# An antibody Fv on the helical face of Ycf3

The binder covered a largely helical surface of photosystem I assembly protein Ycf3 from the Terrabacteria group, where numerous glutamates bordered a small hydrophobic patch. All structures were computed, and every effect on binding was a model's judgement of the interface rather than a measurement.

Target sequence: MMNADELQKEGLRLFQEGLYDEAAQRFSEALEHFAEEGREIEAGEMLNNIALIRRKQSRWPEAVASLEEARRVFVRLGDKSREAQVLGNLGSVYASMGRRDEAIPAWQTAIATFAELEDNQRQGETLLALGVALFKNGQREAGFAAYQAGIQLVENPTPMQKFTRMLLALQMRVFGVR

Starting Fv: VH: EVQLQESGPSLVKPSQTLSLTCSVTGDSLLYYRISWIRKFPGNKLEYMGYIGHEGRTFYHPSLKSRISITRDTSKNQYYLQLNSVTTEDTATYYCASLGRGVWGAGTTVTVSS VL: DIVLTQSPATLSVTPGDSVSLSCRASQSVDKYLHWYQQKSHESPRLLIKYATELMSGIPSRFSGSGSGTDFTLSINSVETEDFGMYFCQQSYTDLLTFGGGTKLEIK

Here is the predicted structure of the unmutated complex.
Amino acid sequence: MMNADELQKEGLRLFQEGLYDEAAQRFSEALEHFAEEGREIEAGEMLNNIALIRRKQSRWPEAVASLEEARRVFVRLGDKSREAQVLGNLGSVYASMGRRDEAIPAWQTAIATFAELEDNQRQGETLLALGVALFKNGQREAGFAAYQAGIQLVENPTPMQKFTRMLLALQMRVFGVR
Amino acid sequence: EVQLQESGPSLVKPSQTLSLTCSVTGDSLLYYRISWIRKFPGNKLEYMGYIGHEGRTFYHPSLKSRISITRDTSKNQYYLQLNSVTTEDTATYYCASLGRGVWGAGTTVTVSS
Amino acid sequence: DIVLTQSPATLSVTPGDSVSLSCRASQSVDKYLHWYQQKSHESPRLLIKYATELMSGIPSRFSGSGSGTDFTLSINSVETEDFGMYFCQQSYTDLLTFGGGTKLEIK
Repeated sequence: MMNADELQKEGLRLFQEGLYDEAAQRFSEALEHFAEEGREIEAGEMLNNIALIRRKQSRWPEAVASLEEARRVFVRLGDKSREAQVLGNLGSVYASMGRRDEAIPAWQTAIATFAELEDNQRQGETLLALGVALFKNGQREAGFAAYQAGIQLVENPTPMQKFTRMLLALQMRVFGVR
Repeated sequence: EVQLQESGPSLVKPSQTLSLTCSVTGDSLLYYRISWIRKFPGNKLEYMGYIGHEGRTFYHPSLKSRISITRDTSKNQYYLQLNSVTTEDTATYYCASLGRGVWGAGTTVTVSS
Repeated sequence: DIVLTQSPATLSVTPGDSVSLSCRASQSVDKYLHWYQQKSHESPRLLIKYATELMSGIPSRFSGSGSGTDFTLSINSVETEDFGMYFCQQSYTDLLTFGGGTKLEIK
């Protein structure tokens, strides 16, 4: 009935409508078709999308399993950018599970990889995620430092990110005048 | 270097259930469909069905009432059950990842009264 | 069901001959037609994917053409290792079907 690209588009529509099990089914069908067509990058992206759905549903073990599967795909293909993006998502899922000892290394590896690739935007966004998680966990100084570094790298900040960037600049001028 | 290997009985009596296992080694095929295909005497190939990512199945309509395809992802194994067999089910059975073009060696099953 | 009709049933040729094998679908399968080789006591081997895409490791003497309902597998200058059965298979629907096969044999 639908080809792989149509299934992907339908999965996105269903996800936006909150029909999570239906969206995951469409992404799973798209995944199989992409794989059969030799479009393995797109297959890995569907695994990532399924994981994000499972995270939305608080189905943490399934989210981790799908992201680990996506990670294996991108490692085999040598796609370091998508590998790092998956690691960033893994960090977020581990953090939602309260598993800081897995979240921090995943984010740190992703950040280092984005730095190597000179992908400032994704490096910055991952630093922001790390910073927020550290701050929420009571590691205020480490969280603030990561968040500050992330803000300086993001090219299209949200209004709240712009406001935070301004506050960090003010703090540094007061602190570093000496 | 993915390899598929079918295993199970070579002889089954009519009315019994045929149960086959497909073992995958060398790499994981979790996001590929795993299909079961059989070749009858006289070289006719028949597609029996598949199991896909997250366990969704499709079955040949003529077999739907008596076929079951399942898996155990922790063992990297896939299973075919075919109930109420007759001599017409005598065939060589293959598991395959058709998208990868990888087939098992096949296992010949004779249904004899 | 989509019926795939292969012709001829048997081709007898001498090594070095060039041959064409036909597969006709009972309805359009677009590009979703694939070609397999099966030698005695071996599993099927995928030669051509999506009517025309030669699989890695398959000799360039093999080629595929066609779309819709009429498909051809061509072997330019048959070699002795090419003798065996050839099947077409469609994946246009979830109910995959195979052709009856063409036996390529030595004359």

Binder residues are marked HC (heavy chain) or LC (light chain) and numbered sequentially along each chain; unmarked residues belong to the target.

Initially, HC Y31 lay against the nonpolar L31, A35, A43 and V73, while HC H53 hydrogen-bonded to S28, E32 and E69. Salt bridges joined HC R33 to E32, HC R56 to E29 and E32, and HC E54 to R54. LC K49 and LC Y50 met E36 and E37, respectively.

## The rim and centre of the site

Step 1 combined HC L30->F + LC Y50->F, replacing a CDR-H1 leucine that rested on E69 and a CDR-L2 tyrosine that rested on E37. The pair amounted to a predicted downgrade to binding and was dropped. The variant could not be placed reliably on the target, so no contacts were available to explain the loss.

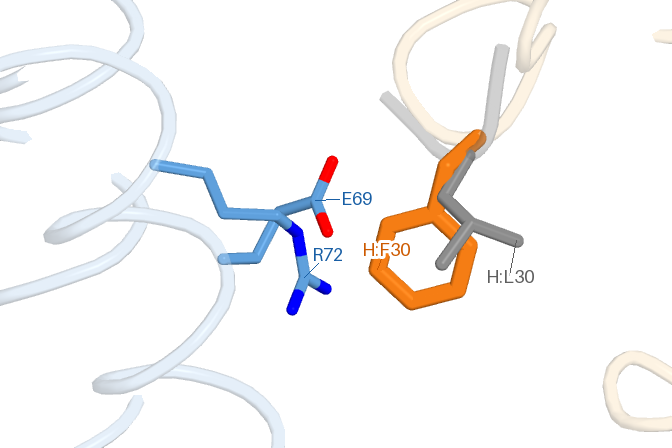
HC L30->F is shown near target E69 and R72, with the old side chain gray, the new one orange and target residues blue. Here and below, any dashes link polar atoms that lie close in one sampled model; a bond that most other predictions lack is treated as absent in the text.

Step 2 returned to the starting design with HC L30->F + HC I34->V; the leucine touched E69, while the isoleucine had no lasting target contact. Under these mutations, predicted affinity moved upward, and the variant became the running best. HC F30 still lay against E69, HC V34 made no steady contact, and HC H53 lost its contact with L47 and its hydrogen bond to E69. None of this explained the gain. It did suggest that removing the LC Y50 hydroxyl had been the liability in step 1, unless the valine was compensating here.

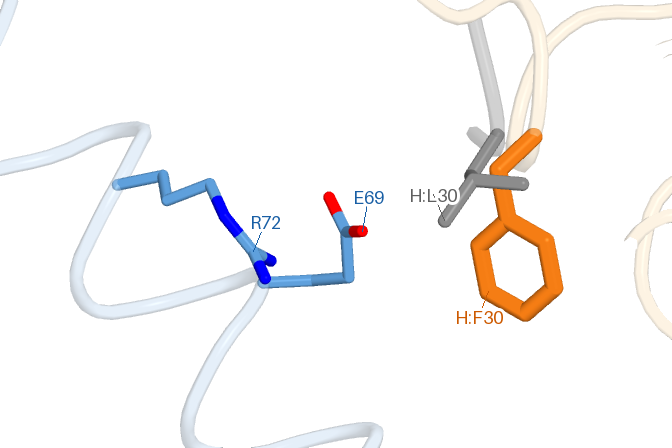
HC L30->F is shown beside target E69 and R72.

Step 3 introduced HC H53->K + LC K49->R. The CDR-H2 histidine sat against S28, L31 and E32, hydrogen-bonding to the serine and glutamate, while the framework lysine grazed E36 and E37. The model suggested that the pair left affinity lower than before, and it was set aside. HC K53 retained only L31, and LC R49 brushed E37 and G38. Although contacts formed elsewhere with E36 and E37, the salt bridges from HC E54 to R54 and HC R56 to E32 disappeared, and HC R100 approached the like-charged R76. A flexible lysine probably could not reproduce the ring's hydrogen-bond geometry, though neither mutation was tested alone.

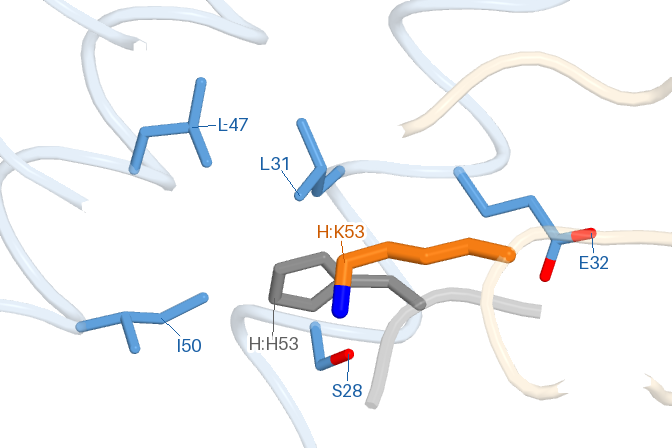
HC H53->K is shown among target S28, L31, E32, L47 and I50.

## CDR-L3 and the interface tyrosines

Step 4 made LC Y92->A + LC D94->F, at two CDR-L3 positions that only skimmed M1. Carrying them, the binder was severely impaired in predicted binding relative to the running best, which was retained. No dependable pose emerged. The faint original contacts did not account for so large a loss; these residues may instead have supported the loop's shape.

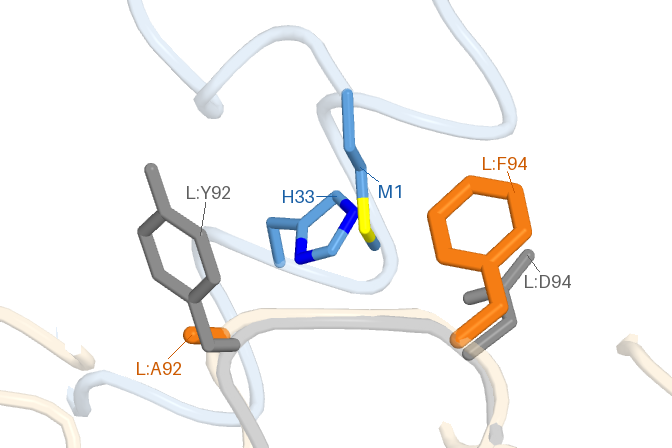
LC Y92->A + LC D94->F is overlaid on the earlier design's pose, near target M1 and H33.

Step 5 paired HC Y32->F + HC H53->L. The tyrosine leaned on A35, and the histidine engaged S28, L31 and E32. This was a large predicted downgrade to binding and was discarded. The binding geometry was left uncertain. Leucine has no side-chain hydrogen-bonding groups, so a need for the histidine would fit both this result and step 3, but the missing tyrosine hydroxyl could also have mattered.

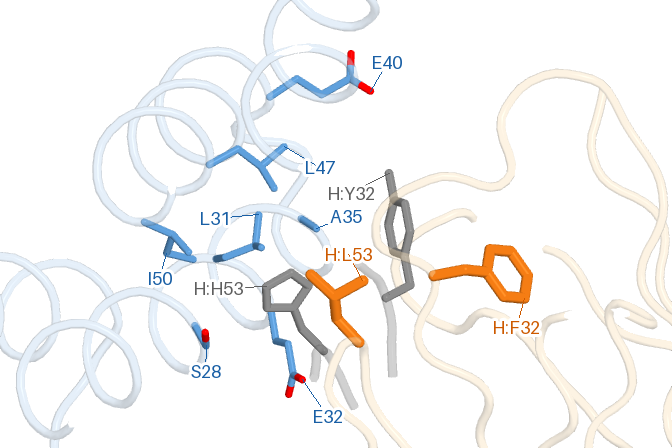
HC Y32->F + HC H53->L is shown with target residues including S28, L31, E32, A35 and E40.

Step 6 applied HC R33->I + LC Y50->R, replacing the arginine that bridged to E32 and the tyrosine against E37. Under this pair, computed affinity fell sharply, and the running best stood. The model found no convincing placement. Isoleucine cannot form a salt bridge, and a new arginine elsewhere on this acidic surface apparently did not compensate, although loss of the aromatic ring might equally have been responsible.

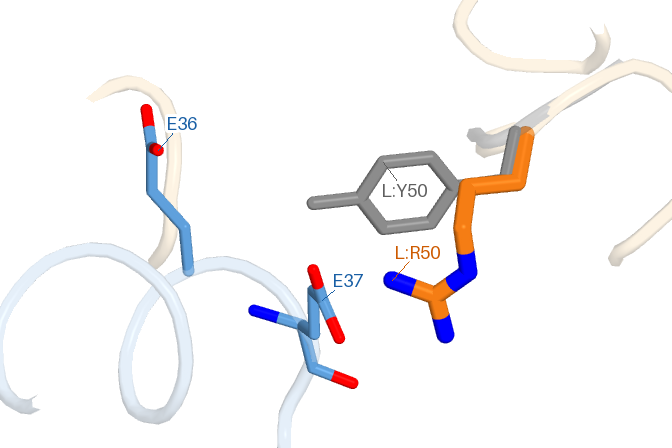
LC Y50->R is superimposed on the earlier design's pose, beside target E36 and E37.

Step 7 tested HC Y31->W + LC Y92->H. The first tyrosine contacted L31, A35, L47 and V73 and hydrogen-bonded to R76; the second scarcely reached M1. The model suggested that affinity stayed about where it was, and the pair was not adopted. The pose shifted, setting HC W31 against L31, L47, A65, S66 and E69, while LC H92 had no steady partner. HC Y32 gained a hydrogen bond to E69 and HC R33 one to H33, but HC F30 left E69 and HC H53 left L31. The patch seemed to accept a larger aromatic by trading contacts.

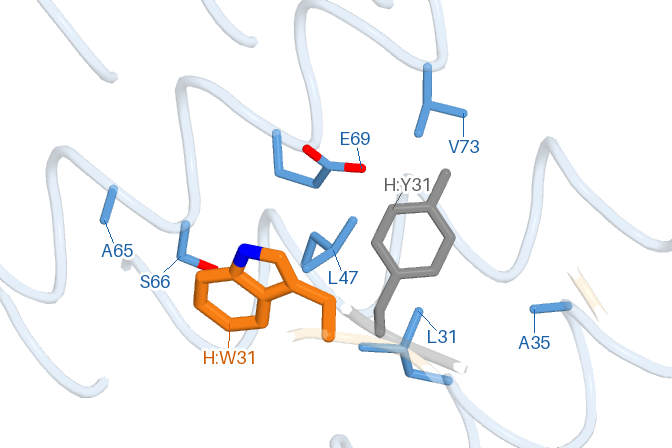
HC Y31->W is shown among target L31, A35, L47, A65, S66, E69 and V73.

## The light-chain loops and CDR-H3

Step 8 brought in LC E53->T + LC L96->W, in CDR-L2 and CDR-L3, where neither original residue consistently touched the target. Carrying both, the binder was improved in predicted binding and became the running best. Neither new residue made steady contact either. LC Y50 gained contact with E36, while HC R56 lost its bridge to E32. Removing a negative charge facing an acidic target may have helped, as may altered packing between the chains, but the contributions were not separated.

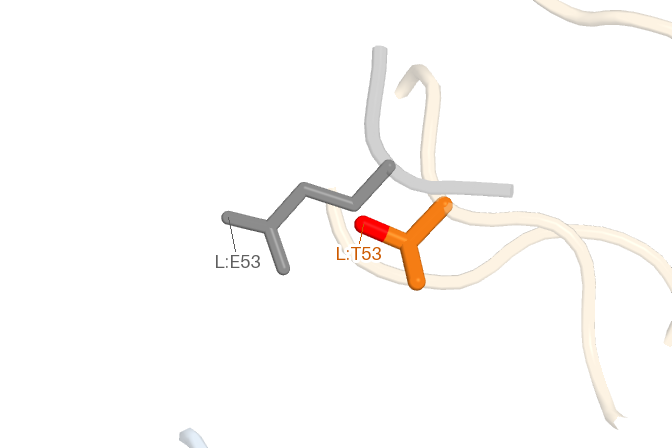
LC E53->T is shown with no target residue close enough to draw.

Step 9 was HC G99->R, at a CDR-H3 glycine lightly touching A35 and E36. It proved a major downgrade to predicted binding and was rejected. No trustworthy pose was obtained. Despite the nearby glutamate, the position probably lacked room for such a long, charged side chain.

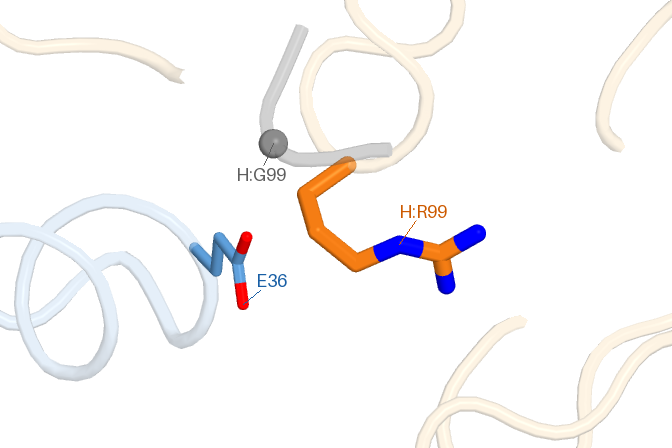
HC G99->R is shown next to target E36.

## The heavy-chain loops around the hydrophobic patch

Step 10 made HC F30->D, replacing a ring that now rested on L47 and E69. Under this mutation, modelled affinity hardly moved, and phenylalanine was kept. The aspartate sat near the like-charged E69, while HC H53 regained L47 and HC R56 its bridge to E32. These gains may have offset some repulsion, or the position may simply have contributed little.

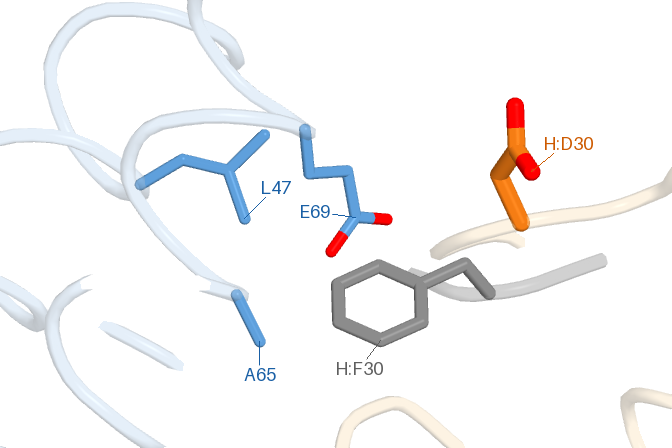
HC F30->D is shown with target L47, A65 and E69.

Step 11 introduced HC Y32->R at the tyrosine lying on A35. The model suggested that this left affinity far lower than before, so the tyrosine stayed. HC R32 formed a salt bridge with E40 but came close to R76, and HC R56 recovered its bridge to E32. Repulsion and the loss of packing on alanine plausibly outweighed the added ion pairs.

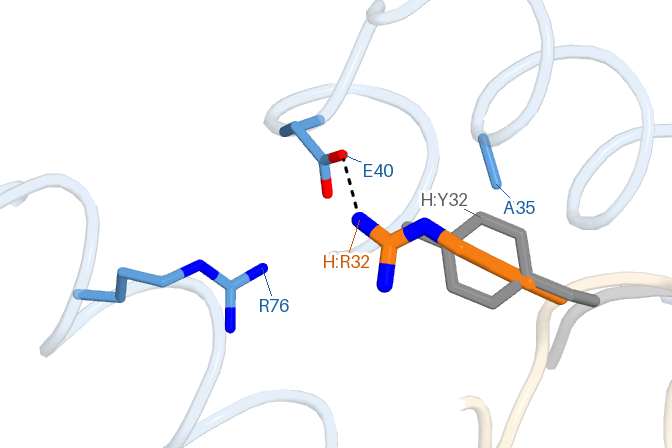
HC Y32->R is shown near target A35, E40 and R76.

Step 12 combined HC R56->L + HC L98->F. The arginine lay along E29 and formed a salt bridge with it, whereas the leucine just reached E36. With this pair, the binder was greatly impaired in predicted binding against the running best, and neither mutation was kept. Its position on the target was unresolved. Loss of the charge pair was a likely cause, though crowding in CDR-H3 could not be excluded.

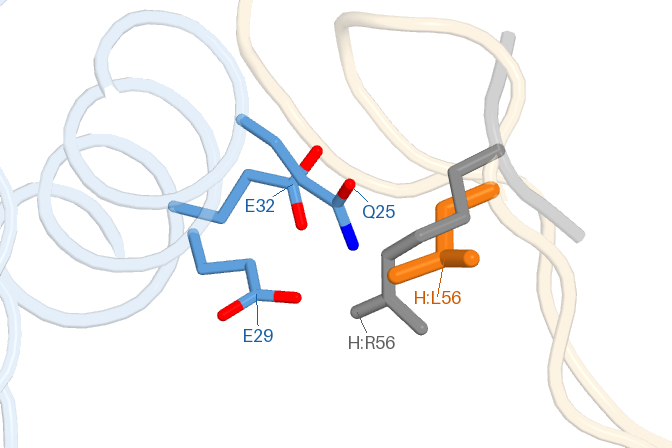
HC R56->L is shown with target Q25, E29 and E32.

Step 13 tried HC F30->V + HC G99->T, changing the ring against L47 and E69 and the glycine beside A35 and E36. The pair was roughly neutral for predicted binding and was not carried forward. HC V30 had no steady contact, and HC T99 touched the same residues as lightly as glycine had. HC Y31 exchanged A35 and V73 for contact with S66 and hydrogen bonds to the A65 and S66 backbone, while HC H53 lost L31. HC position 30 again appeared permissive, and the tolerance of threonine suggested that step 9 had reflected arginine's size or charge more than a need for glycine.

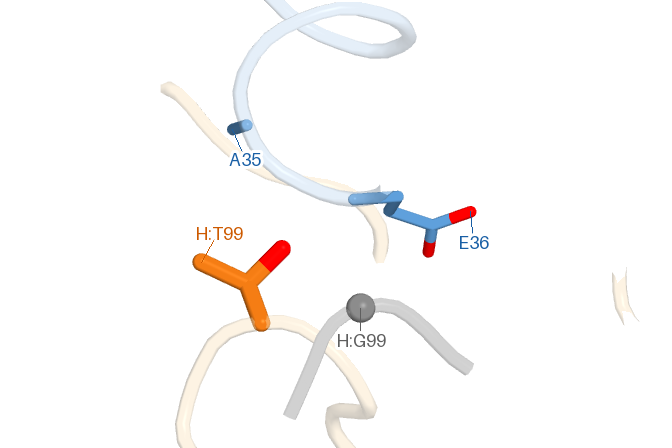
HC G99->T is shown beside target A35 and E36.

Step 14 was HC G55->D, at a CDR-H2 glycine without steady target contact. Under this mutation, predicted affinity rose, giving a new running best. The aspartate made no lasting contact itself, but the neighbouring HC R56 switched its salt bridge from E29 to E32. An effect on loop conformation was plausible. The E32 bridge alone was an insufficient explanation, since it had also appeared in steps 10 and 11 without a net benefit.

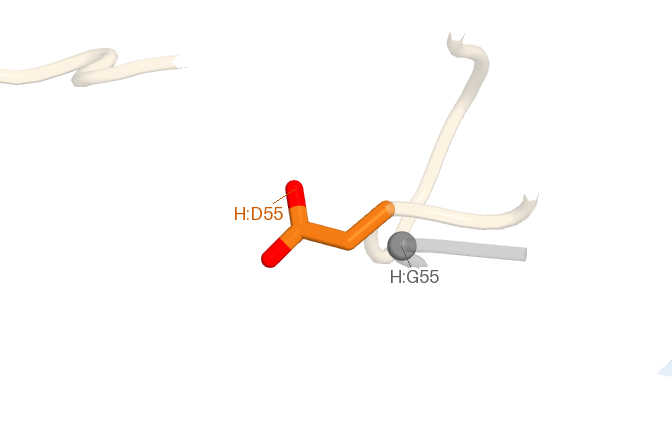
HC G55->D is shown with no target residue near enough to include.

## The assembled interface

The best design overall carried HC L30->F + HC I34->V + HC G55->D + LC E53->T + LC L96->W. It was predicted to bind far better than the starting Fv, with a confidently modelled interface.

Final Fv: VH: EVQLQESGPSLVKPSQTLSLTCSVTGDSLFYYRVSWIRKFPGNKLEYMGYIGHEDRTFYHPSLKSRISITRDTSKNQYYLQLNSVTTEDTATYYCASLGRGVWGAGTTVTVSS VL: DIVLTQSPATLSVTPGDSVSLSCRASQSVDKYLHWYQQKSHESPRLLIKYATTLMSGIPSRFSGSGSGTDFTLSINSVETEDFGMYFCQQSYTDLWTFGGGTKLEIK

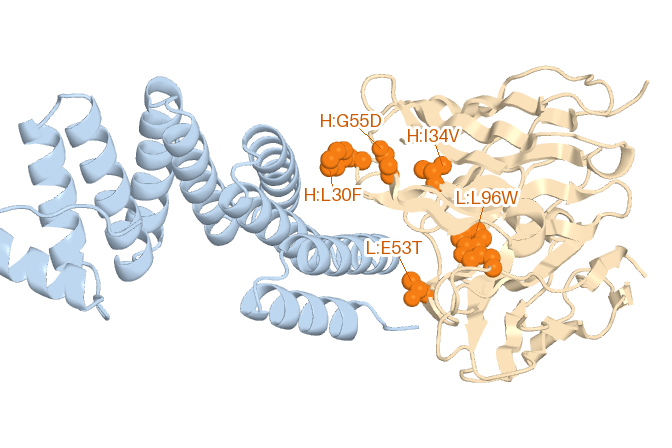
The whole final complex is shown with the target pale blue, the binder pale orange and the side chains that differ from the start as orange spheres.

The predictions favored an aromatic centre flanked by complementary charges. At the centre, this meant tyrosine or tryptophan at HC 31 over L31 and L47, tyrosine at HC 32 on A35, and a hydrogen-bonding histidine at HC 53 beside S28 and E32. Around it, they favored arginines at HC 33 and HC 56 facing E32 and E29, and tyrosine at LC 50 against E36 and E37. Several of these preferences rested on paired mutations, and the bridge from HC E54 to R54 was retained without being tested directly.

HC 30 tolerated varied side chains, and every other retained mutation lay outside steady contact with the target. The predictions therefore favored preserving the contacting core while varying its supporting residues. They disfavored arginine at HC 32 or HC 99 despite the target's acidity, pairs that made a bridging arginine or the central histidine hydrophobic, and the combination of alanine at LC 92 with phenylalanine at LC 94.